Target, a methyltransferase domain protein: MILYVETLDKLKIFIDNCYKCLKKQGRIIICTLDILSASFYPEVFDILKLPVKALVNNNKYSDGCSIQIEITKNCIVTSYQRNFETIKQLMKQVGFNNIRKHNLFLDEISLQAFTNRELDIIKKSNIFLLLEAQKL

Starting design, a 76-residue minibinder: MEKVKQEIGEDAIEFHYYDENGNQVLSIVIPKGTYQVPMVKTDLGIVVLTKDGKVLVFESEEDYRKYVEEVKKELQ

Here is the predicted structure of the unmutated complex.
């Protein structure tokens, strides 16, 4: 499952399956891509060597909007913008609590793997959407 | 958190951690790709995803720093 490509229904089913597998007090951490935000810093896809690249970066910013992405070797698919609040509501509907968004934190290995310019682009792109939730 | 089960789906990588009784206590879901994912601090430890898709969990900062020093030596 590519989290930023799936419909809301399929994303909810995926989240629900994760919830059902966790014991009480169990926790999930989801890292997904915010393709629309990253599309304003298109170098970030190359810097991180991601298999995807956004094709449209001037469209209206709205949750659920379609974004064309190129997967390596000219495969084009449709992705959907999913804002944090949308994913948070899906997690709440499934039964998760203590849902929060994490700020990007770069470890020492990441800091050494990239130049300062590359690190600045990664941070400004907001390409990672990091969520944590708990099953009470 | 002593056992790790890695499940590689078509589009996402899932790491599942279990307690001593086999109950799932933590799941980490990331998109597929060859990239280095940022470190996440949790109350279960410091979680690092490596470039080759392995998940490392360090229960102390000391263990994490030892790992970092070993990686630095190998990069030389």
């Amino acid at each position: 499952m590519i989290l930023y490509v799936e419909t809301l229904d399929k994303l909810k089913i995926f989240i629900d399956n994760c919830y059902k597998c966790l014991k009480k007090q169990g926790r999930i951490i989801i890292c997904t891509l915010d393709i629309l935000s990253a599309s304003f810093y298109p170098e970030v896809f190359d810097i991180l060597k991601l298999p995807v690249k956004a094709l449209v970066n001037n469209n209206k910013y709205s949750d659920g909007c379609s974004i064309q992405i190129e997967i390596t070797k000219n495969c084009i698919v449709t992705s959907y913008q999913r804002n944090f609040e949308t994913i948070k509501q899906l997690m709440k509907q499934v039964g998760f609590n203590n849902i929060r968004k994490h700020n990007l934190f770069l470890d020492e290995i990441s800091l050494q793997a990239f130049t300062n310019r590359e690190l600045d682009i990664i941070k400004k792109s907001n390409i990672f959407l990091l969520l944590e939730a708990q099953k009470l | 958190m002593e056992k790790v089960k890695q499940e590689i789906g078509e589009d996402a990588i899932e790491f599942h951690y279990y307690d001593e009784n086999g109950n799932q206590v933590l799941s980490i879901v990331i998109p597929k790709g060859t990239y280095q994912v940022p470190m996440v601090k949790t109350d279960l430890g410091i979680v690092v995803l490596t470039k080759d898709g392995k998940v490392l969990v360090f229960e102390s900062e000391e263990d994490y720093r030892k790992y970092v020093e070993e990686v630095k030596k190998e990069l030389q």

The site centered on an exposed edge of the target's β-sheet. In the starting design, the binder's third strand formed backbone hydrogen bonds with target Arg27, Ile29 and Cys31. Its fourth strand ran beside the target loop around Leu104 and Phe105, and its helix met target Glu108 and Ile109. All structures and binding effects described here were computed, not measured. Each variant was compared with the baseline, the best design up to that point.

## Variant 1: the helix

Arg65Lys and Val71Ala together left predicted binding essentially unchanged. Binder Arg65 had formed a salt bridge with target Glu108, whereas the shorter lysine found no stable partner. Ala71 still touched target Ile109, as valine had. Neither the salt bridge nor the larger side chain seemed essential, and the starting design remained the baseline.

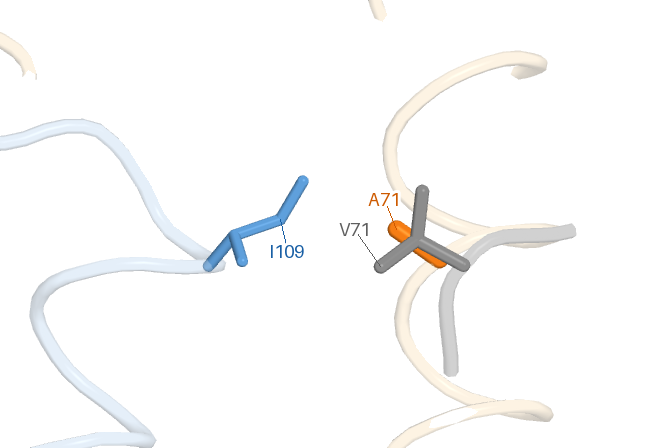
Val71Ala beside target Ile109, with the old side chain in gray, the new one in orange and target residues in blue. Throughout, dashed lines are the polar contacts of just the one model drawn; the discussion ignores those that don't recur across predictions.

## Variant 2: the third strand and following loop

With Leu26Asp and Thr34Asp, the design was predicted to bind more weakly and was set aside. Binder Leu26 had rested against target Arg27 and Ile29, while Thr34 had no consistent contact. The variant could not be placed reliably, so its new contacts were unknown. Aspartate pairs poorly with strands and hydrophobic surfaces, a plausible cost at position 26, although either replacement could have been responsible.

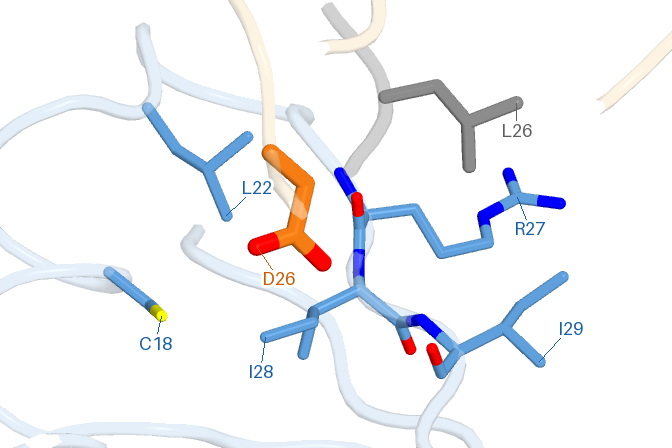
Leu26Asp near target Arg27, Ile28 and Ile29, overlaid on the baseline pose.

## Variant 3: a loop charge and the fourth strand

Asp19Gln with Pro38Tyr gave a poorer predicted binder, and neither was kept. Binder Asp19 had formed a salt bridge with target Lys23, and Pro38 had lain against target Leu104 and Phe128. No dependable binding arrangement emerged. Neutral glutamine cannot supply the charge pair, and tyrosine may have brought a hydroxyl into nonpolar surroundings, but these effects could not be separated.

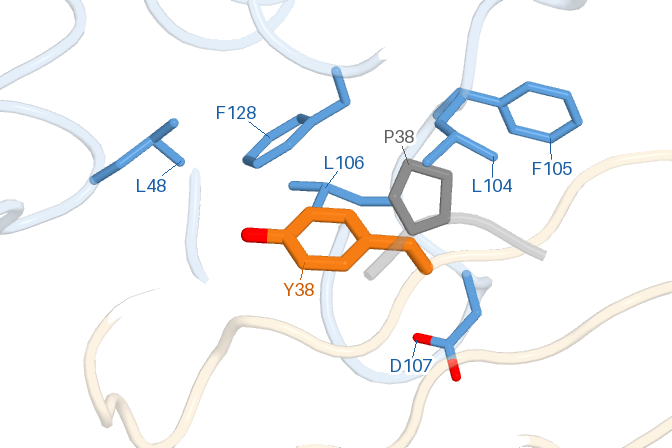
Pro38Tyr among target Leu48, Leu104, Phe105, Leu106 and Phe128.

## Variant 4: the fourth and fifth strands

Predicted binding was reduced by Met39Ile and Val48Pro, so the baseline stood. Binder Met39 had hydrogen-bonded through its backbone to target Phe105 and touched Phe105 and Asp107. Val48 only grazed Asp107. The variant's position on the target was uncertain. Proline lacks a backbone amide hydrogen and may have disrupted the binder's own sheet, though isoleucine could also have contributed.

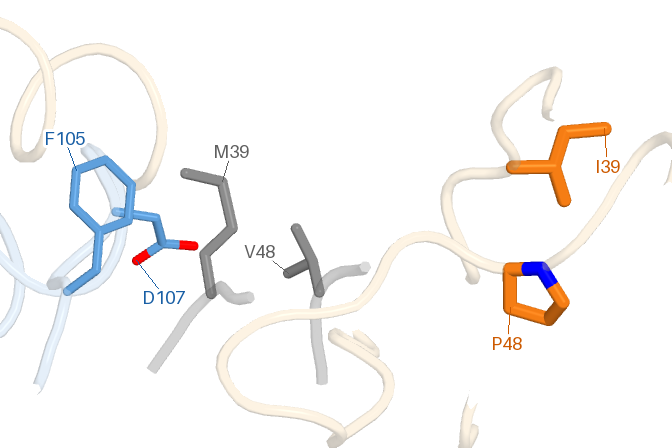
Met39Ile and Val48Pro with target Phe105 and Asp107, superimposed on the baseline pose.

## Variant 5: two alanines

Asp11Ala and Leu26Ala produced a poorer predicted binder, which was discarded. Binder Asp11 had contacted target Met1 and Ile2, and Leu26 had covered part of the target's sheet edge. No reliable complex was obtained. Both tested replacements of Leu26 had now accompanied a decline, suggesting that its hydrophobic bulk mattered, although neither was tested alone.

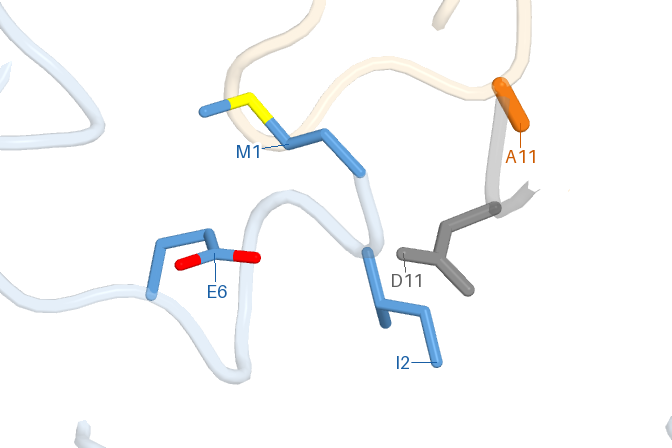
Asp11Ala near target Met1, Ile2 and Glu6, overlaid on the baseline pose.

## Variant 6: a loop and the helix

Gln36Arg and Arg65His made no appreciable difference to predicted binding and were not retained. Binder Gln36 had brushed target Ser110 and Ala113. Arginine reached Ala113 and Phe114 but also approached the like charge of target Lys49, perhaps offsetting the added contact. His65 lost the salt bridge to target Glu108, which again appeared dispensable.

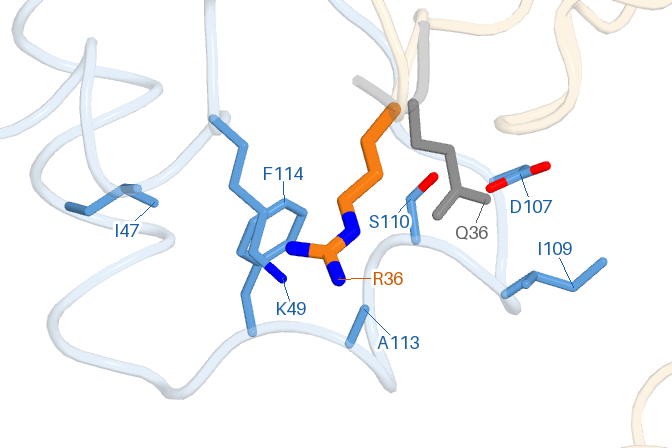
Gln36Arg with target Lys49, Ser110, Ala113 and Phe114.

## Variant 7: two loops

The variant carrying Asp19Lys and Gly33Met was predicted to bind more weakly and was dropped. Binder Gly33 had only skimmed target Pro51, while Asp19 had paired with target Lys23. The new contacts could not be established. Lysine presumably turned that attraction into repulsion, and methionine may have restricted the loop. Together with variant 3, this hinted that position 19 preferred a negative charge.

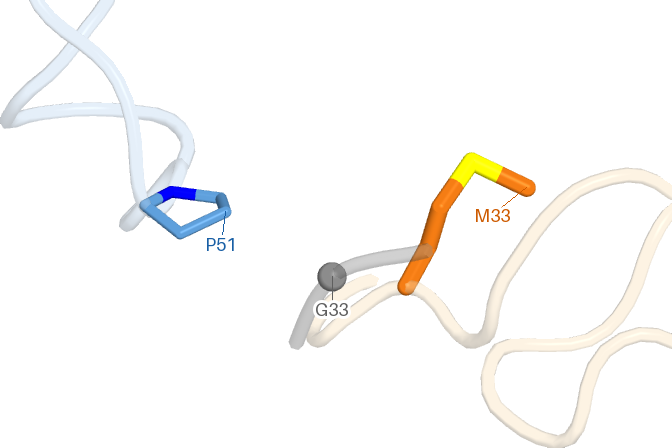
Gly33Met beside target Pro51, superimposed on the baseline pose.

## Variant 8: entering the fourth strand

Val37Phe and Pro38Phe improved predicted binding, and this variant became the baseline. Binder Val37 had scarcely reached target Cys31, whereas Phe37 lay against Ser110. Phe38 kept proline's contact with target Leu104 and exchanged Phe128 for Cys31 and Leu130. The rings probably covered this largely hydrophobic surface more fully. Position 38 could therefore accommodate an aromatic ring, so the result of variant 3 more likely reflected tyrosine's hydroxyl or the loss of Asp19.

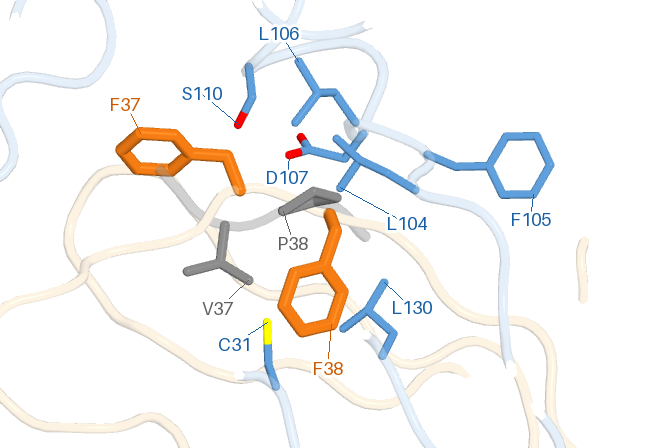
Pro38Phe and Val37Phe with target Cys31, Leu104, Ser110 and Leu130.

## Variant 9: two shorter side chains

With Gln24Asn and Val40Ala, the design was predicted to bind more tightly, and both were carried forward. Binder Asn24 preserved glutamine's contacts with target Cys21 and Leu22 and its backbone bond to Lys23. Val40 had touched target His102, while Ala40 touched Leu104.

Nearby, binder Phe37 gained a backbone hydrogen bond to target Asp107, and Phe38 traded Leu130 for Leu106 and Phe128. Binder Thr42 and Val47 lost contact with target Glu132 and Ile29, respectively. The small alanine may have let the fourth strand settle more favorably, but its effect was not isolated.

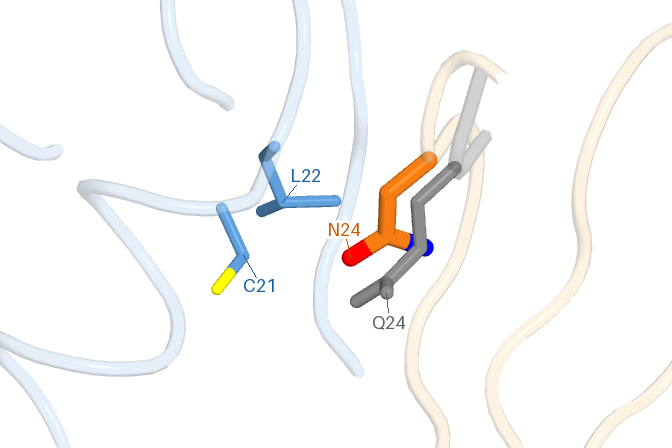
Gln24Asn beside target Cys21 and Leu22.

## Variant 10: the second and fourth strands

Phe15Tyr and Met39Lys yielded a better predicted binder, which replaced the baseline. Neither residue at binder position 15 contacted the target consistently. Lys39 retained the backbone bond to target Phe105 but gave up methionine's packing against Phe105 and Asp107. Elsewhere, binder Phe38 reached target Phe105, and Pro31 reached target Leu3. The replaced residues' own contacts did not explain the gain.

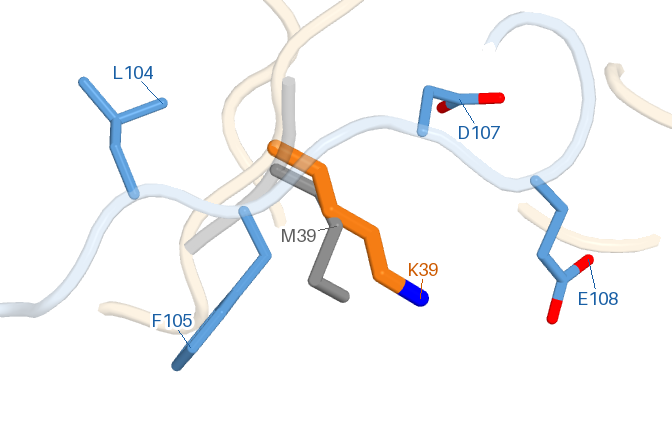
Met39Lys near target Leu104, Phe105, Asp107 and Glu108.

## Variant 11: positions 37 and 39

Phe37Val and Lys39Ile reduced predicted binding and were not adopted. Binder Val37 kept the contacts with target Ile109 and Ser110 but lost phenylalanine's packing and backbone bond with Asp107. Ile39 maintained the backbone bond to target Phe105 and added packing against Phe105 and Asp107. Farther away, binder Asp11 lost its links to target Leu3 and Tyr4. Extra packing at position 39 apparently did not make up for these losses.

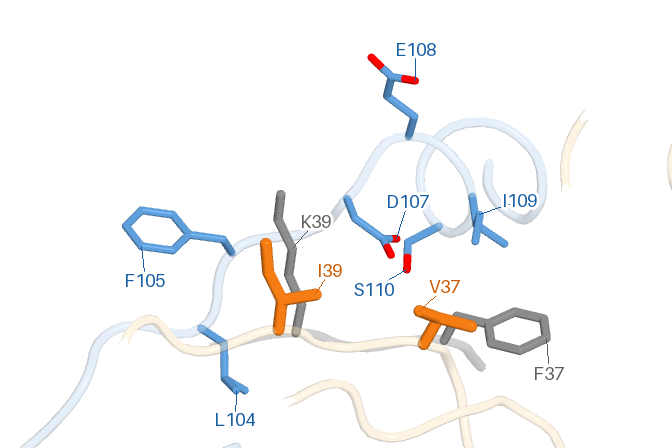
Phe37Val and Lys39Ile with target Phe105, Asp107, Ile109 and Ser110.

## Variant 12: the paired strand and a loop aromatic

Ser27Lys with Tyr35Ile was predicted to bind much more weakly, leaving the baseline in place. Binder Lys27 kept serine's backbone bonds to target Arg27 and Ile29, and its side chain met Cys18 and Ile28. Ile35 touched target Phe128, as tyrosine had. Binder Asp11 lost its backbone-directed bonds to target Ile2 and Leu3. Placing a long, charged side chain against nonpolar residues may have been costly, although losing the tyrosine ring could also have mattered.

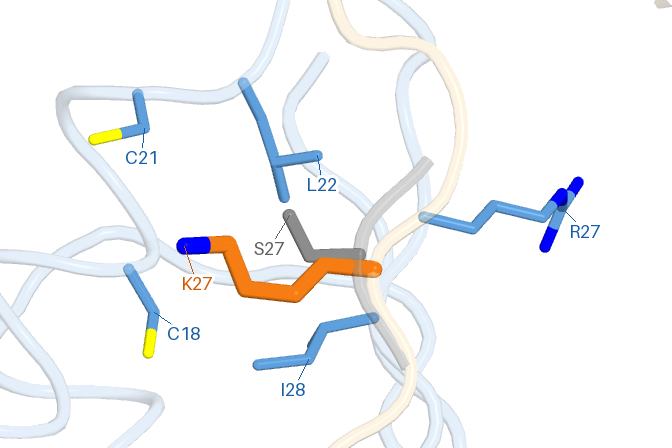
Ser27Lys among target Cys18, Cys21, Leu22 and Ile28.

## Variant 13: near the target's N-terminus and on the helix

Predicted binding stayed about level with Asp11Met and Val71Tyr, and neither was kept. Binder Asp11 had hydrogen-bonded to the backbone of target Ile2, Leu3 and Tyr4. Methionine instead nestled against target Ile2, Tyr4 and Ile71, so nonpolar contact may have compensated for the lost bonds. Binder Tyr71 still met target Ile109, consistent with a position tolerant of different sizes.

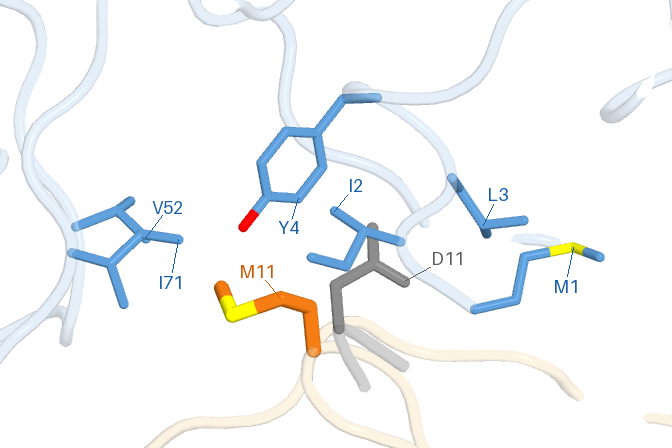
Asp11Met with target Ile2, Tyr4 and Ile71.

## Variant 14: neighboring strands

Ala40Arg and Val47Ala gave a far poorer predicted binder, which was set aside. Binder Ala40 had sat against target Leu104, and Val47 had made only glancing contact with target Ile29. The variant had no well-defined placement. Arginine was probably too large and polar for the space alanine occupied, while trimming Val47 may have loosened the binder's core.

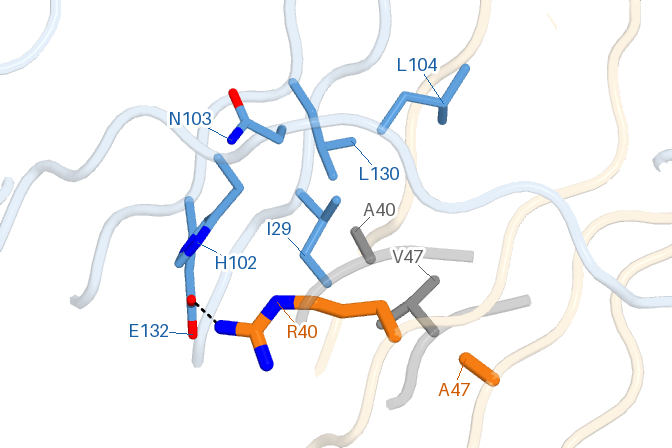
Ala40Arg and Val47Ala near target Ile29, His102, Leu104 and Leu130.

## Variant 15: two loop positions

Gly9Lys and Thr34Ile greatly improved predicted binding, making this variant the baseline. Binder position 9 had no steady target contact before or after. Thr34 had only brushed target Leu48, Lys49 and Leu50, whereas Ile34 lay against Phe128. Binder Gln36 gained a hydrogen bond to target Ser110, while Asp11 lost some contact with target Leu3 and Tyr4, and Glu14 left target Phe14. The new hydrophobic contact was a plausible source of the gain and fitted the decline in variant 2, which included Asp34. An indirect contribution from Lys9 remained possible.

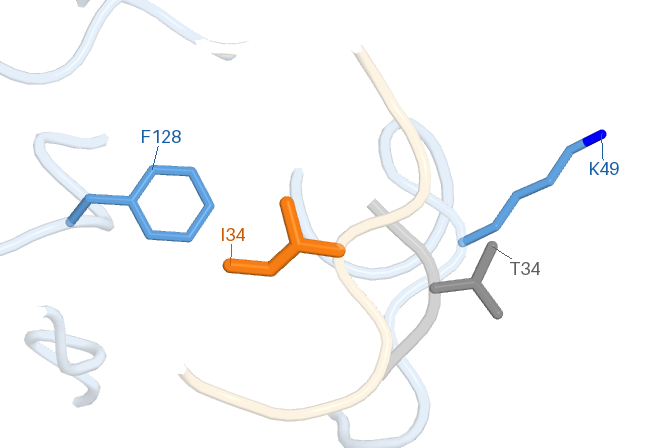
Thr34Ile with target Lys49 and Phe128.

## Variant 16: along the fourth strand

With Phe38Arg and Thr42Asn, predicted binding was sharply reduced, and the baseline was retained. Binder Phe38 had been surrounded by target Leu48, Leu104, Phe105, Leu106 and Phe128, and Thr42 had touched target His102. No trustworthy arrangement was found for the variant. Burying arginine's charge in that hydrophobic pocket was the likeliest cause, though asparagine also suits a strand less well than threonine.

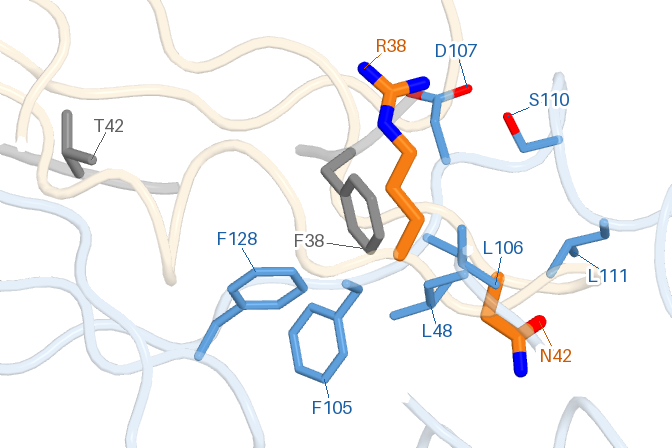
Phe38Arg and Thr42Asn overlaid on the baseline pose, with target Leu48, Phe105, Leu106 and Phe128.

## The resulting design

Variant 15 was the best design overall. It had a confidently modeled interface and was predicted to bind far more tightly than the starting design. It carried Gly9Lys, Phe15Tyr, Gln24Asn, Thr34Ile, Val37Phe, Pro38Phe, Met39Lys and Val40Ala.

Final sequence: MEKVKQEIKEDAIEYHYYDENGNNVLSIVIPKGIYQFFKAKTDLGIVVLTKDGKVLVFESEEDYRKYVEEVKKELQ

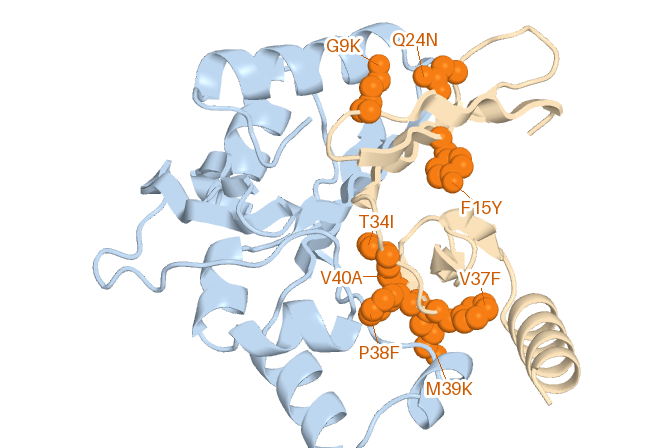
The final complex, with the target in pale blue, the binder in pale orange and side chains that differ from the start as orange spheres.

Because replacements came in pairs, individual preferences remained inferences. The predictions favored backbone pairing of binder residues 25, 27 and 29 with the target's sheet edge, and of residues 37 and 39 with target Asp107 and Phe105. Around this framework they favored hydrophobic side chains: leucine at 26, isoleucine at 34 against target Phe128, phenylalanine at 37, and phenylalanine at 38 in the pocket lined by target Leu104, Leu106 and Phe128. Small residues suited binder positions 27 and 40, lysine suited 39, and aspartate at 19 complemented target Lys23. Positions 65 and 71 were comparatively permissive, and position 11 accepted aspartate or methionine.

The predictions argued against charged side chains at binder positions 26, 27, 34, 38 and 40, against removing the negative charge at 19, and against proline within the fifth strand.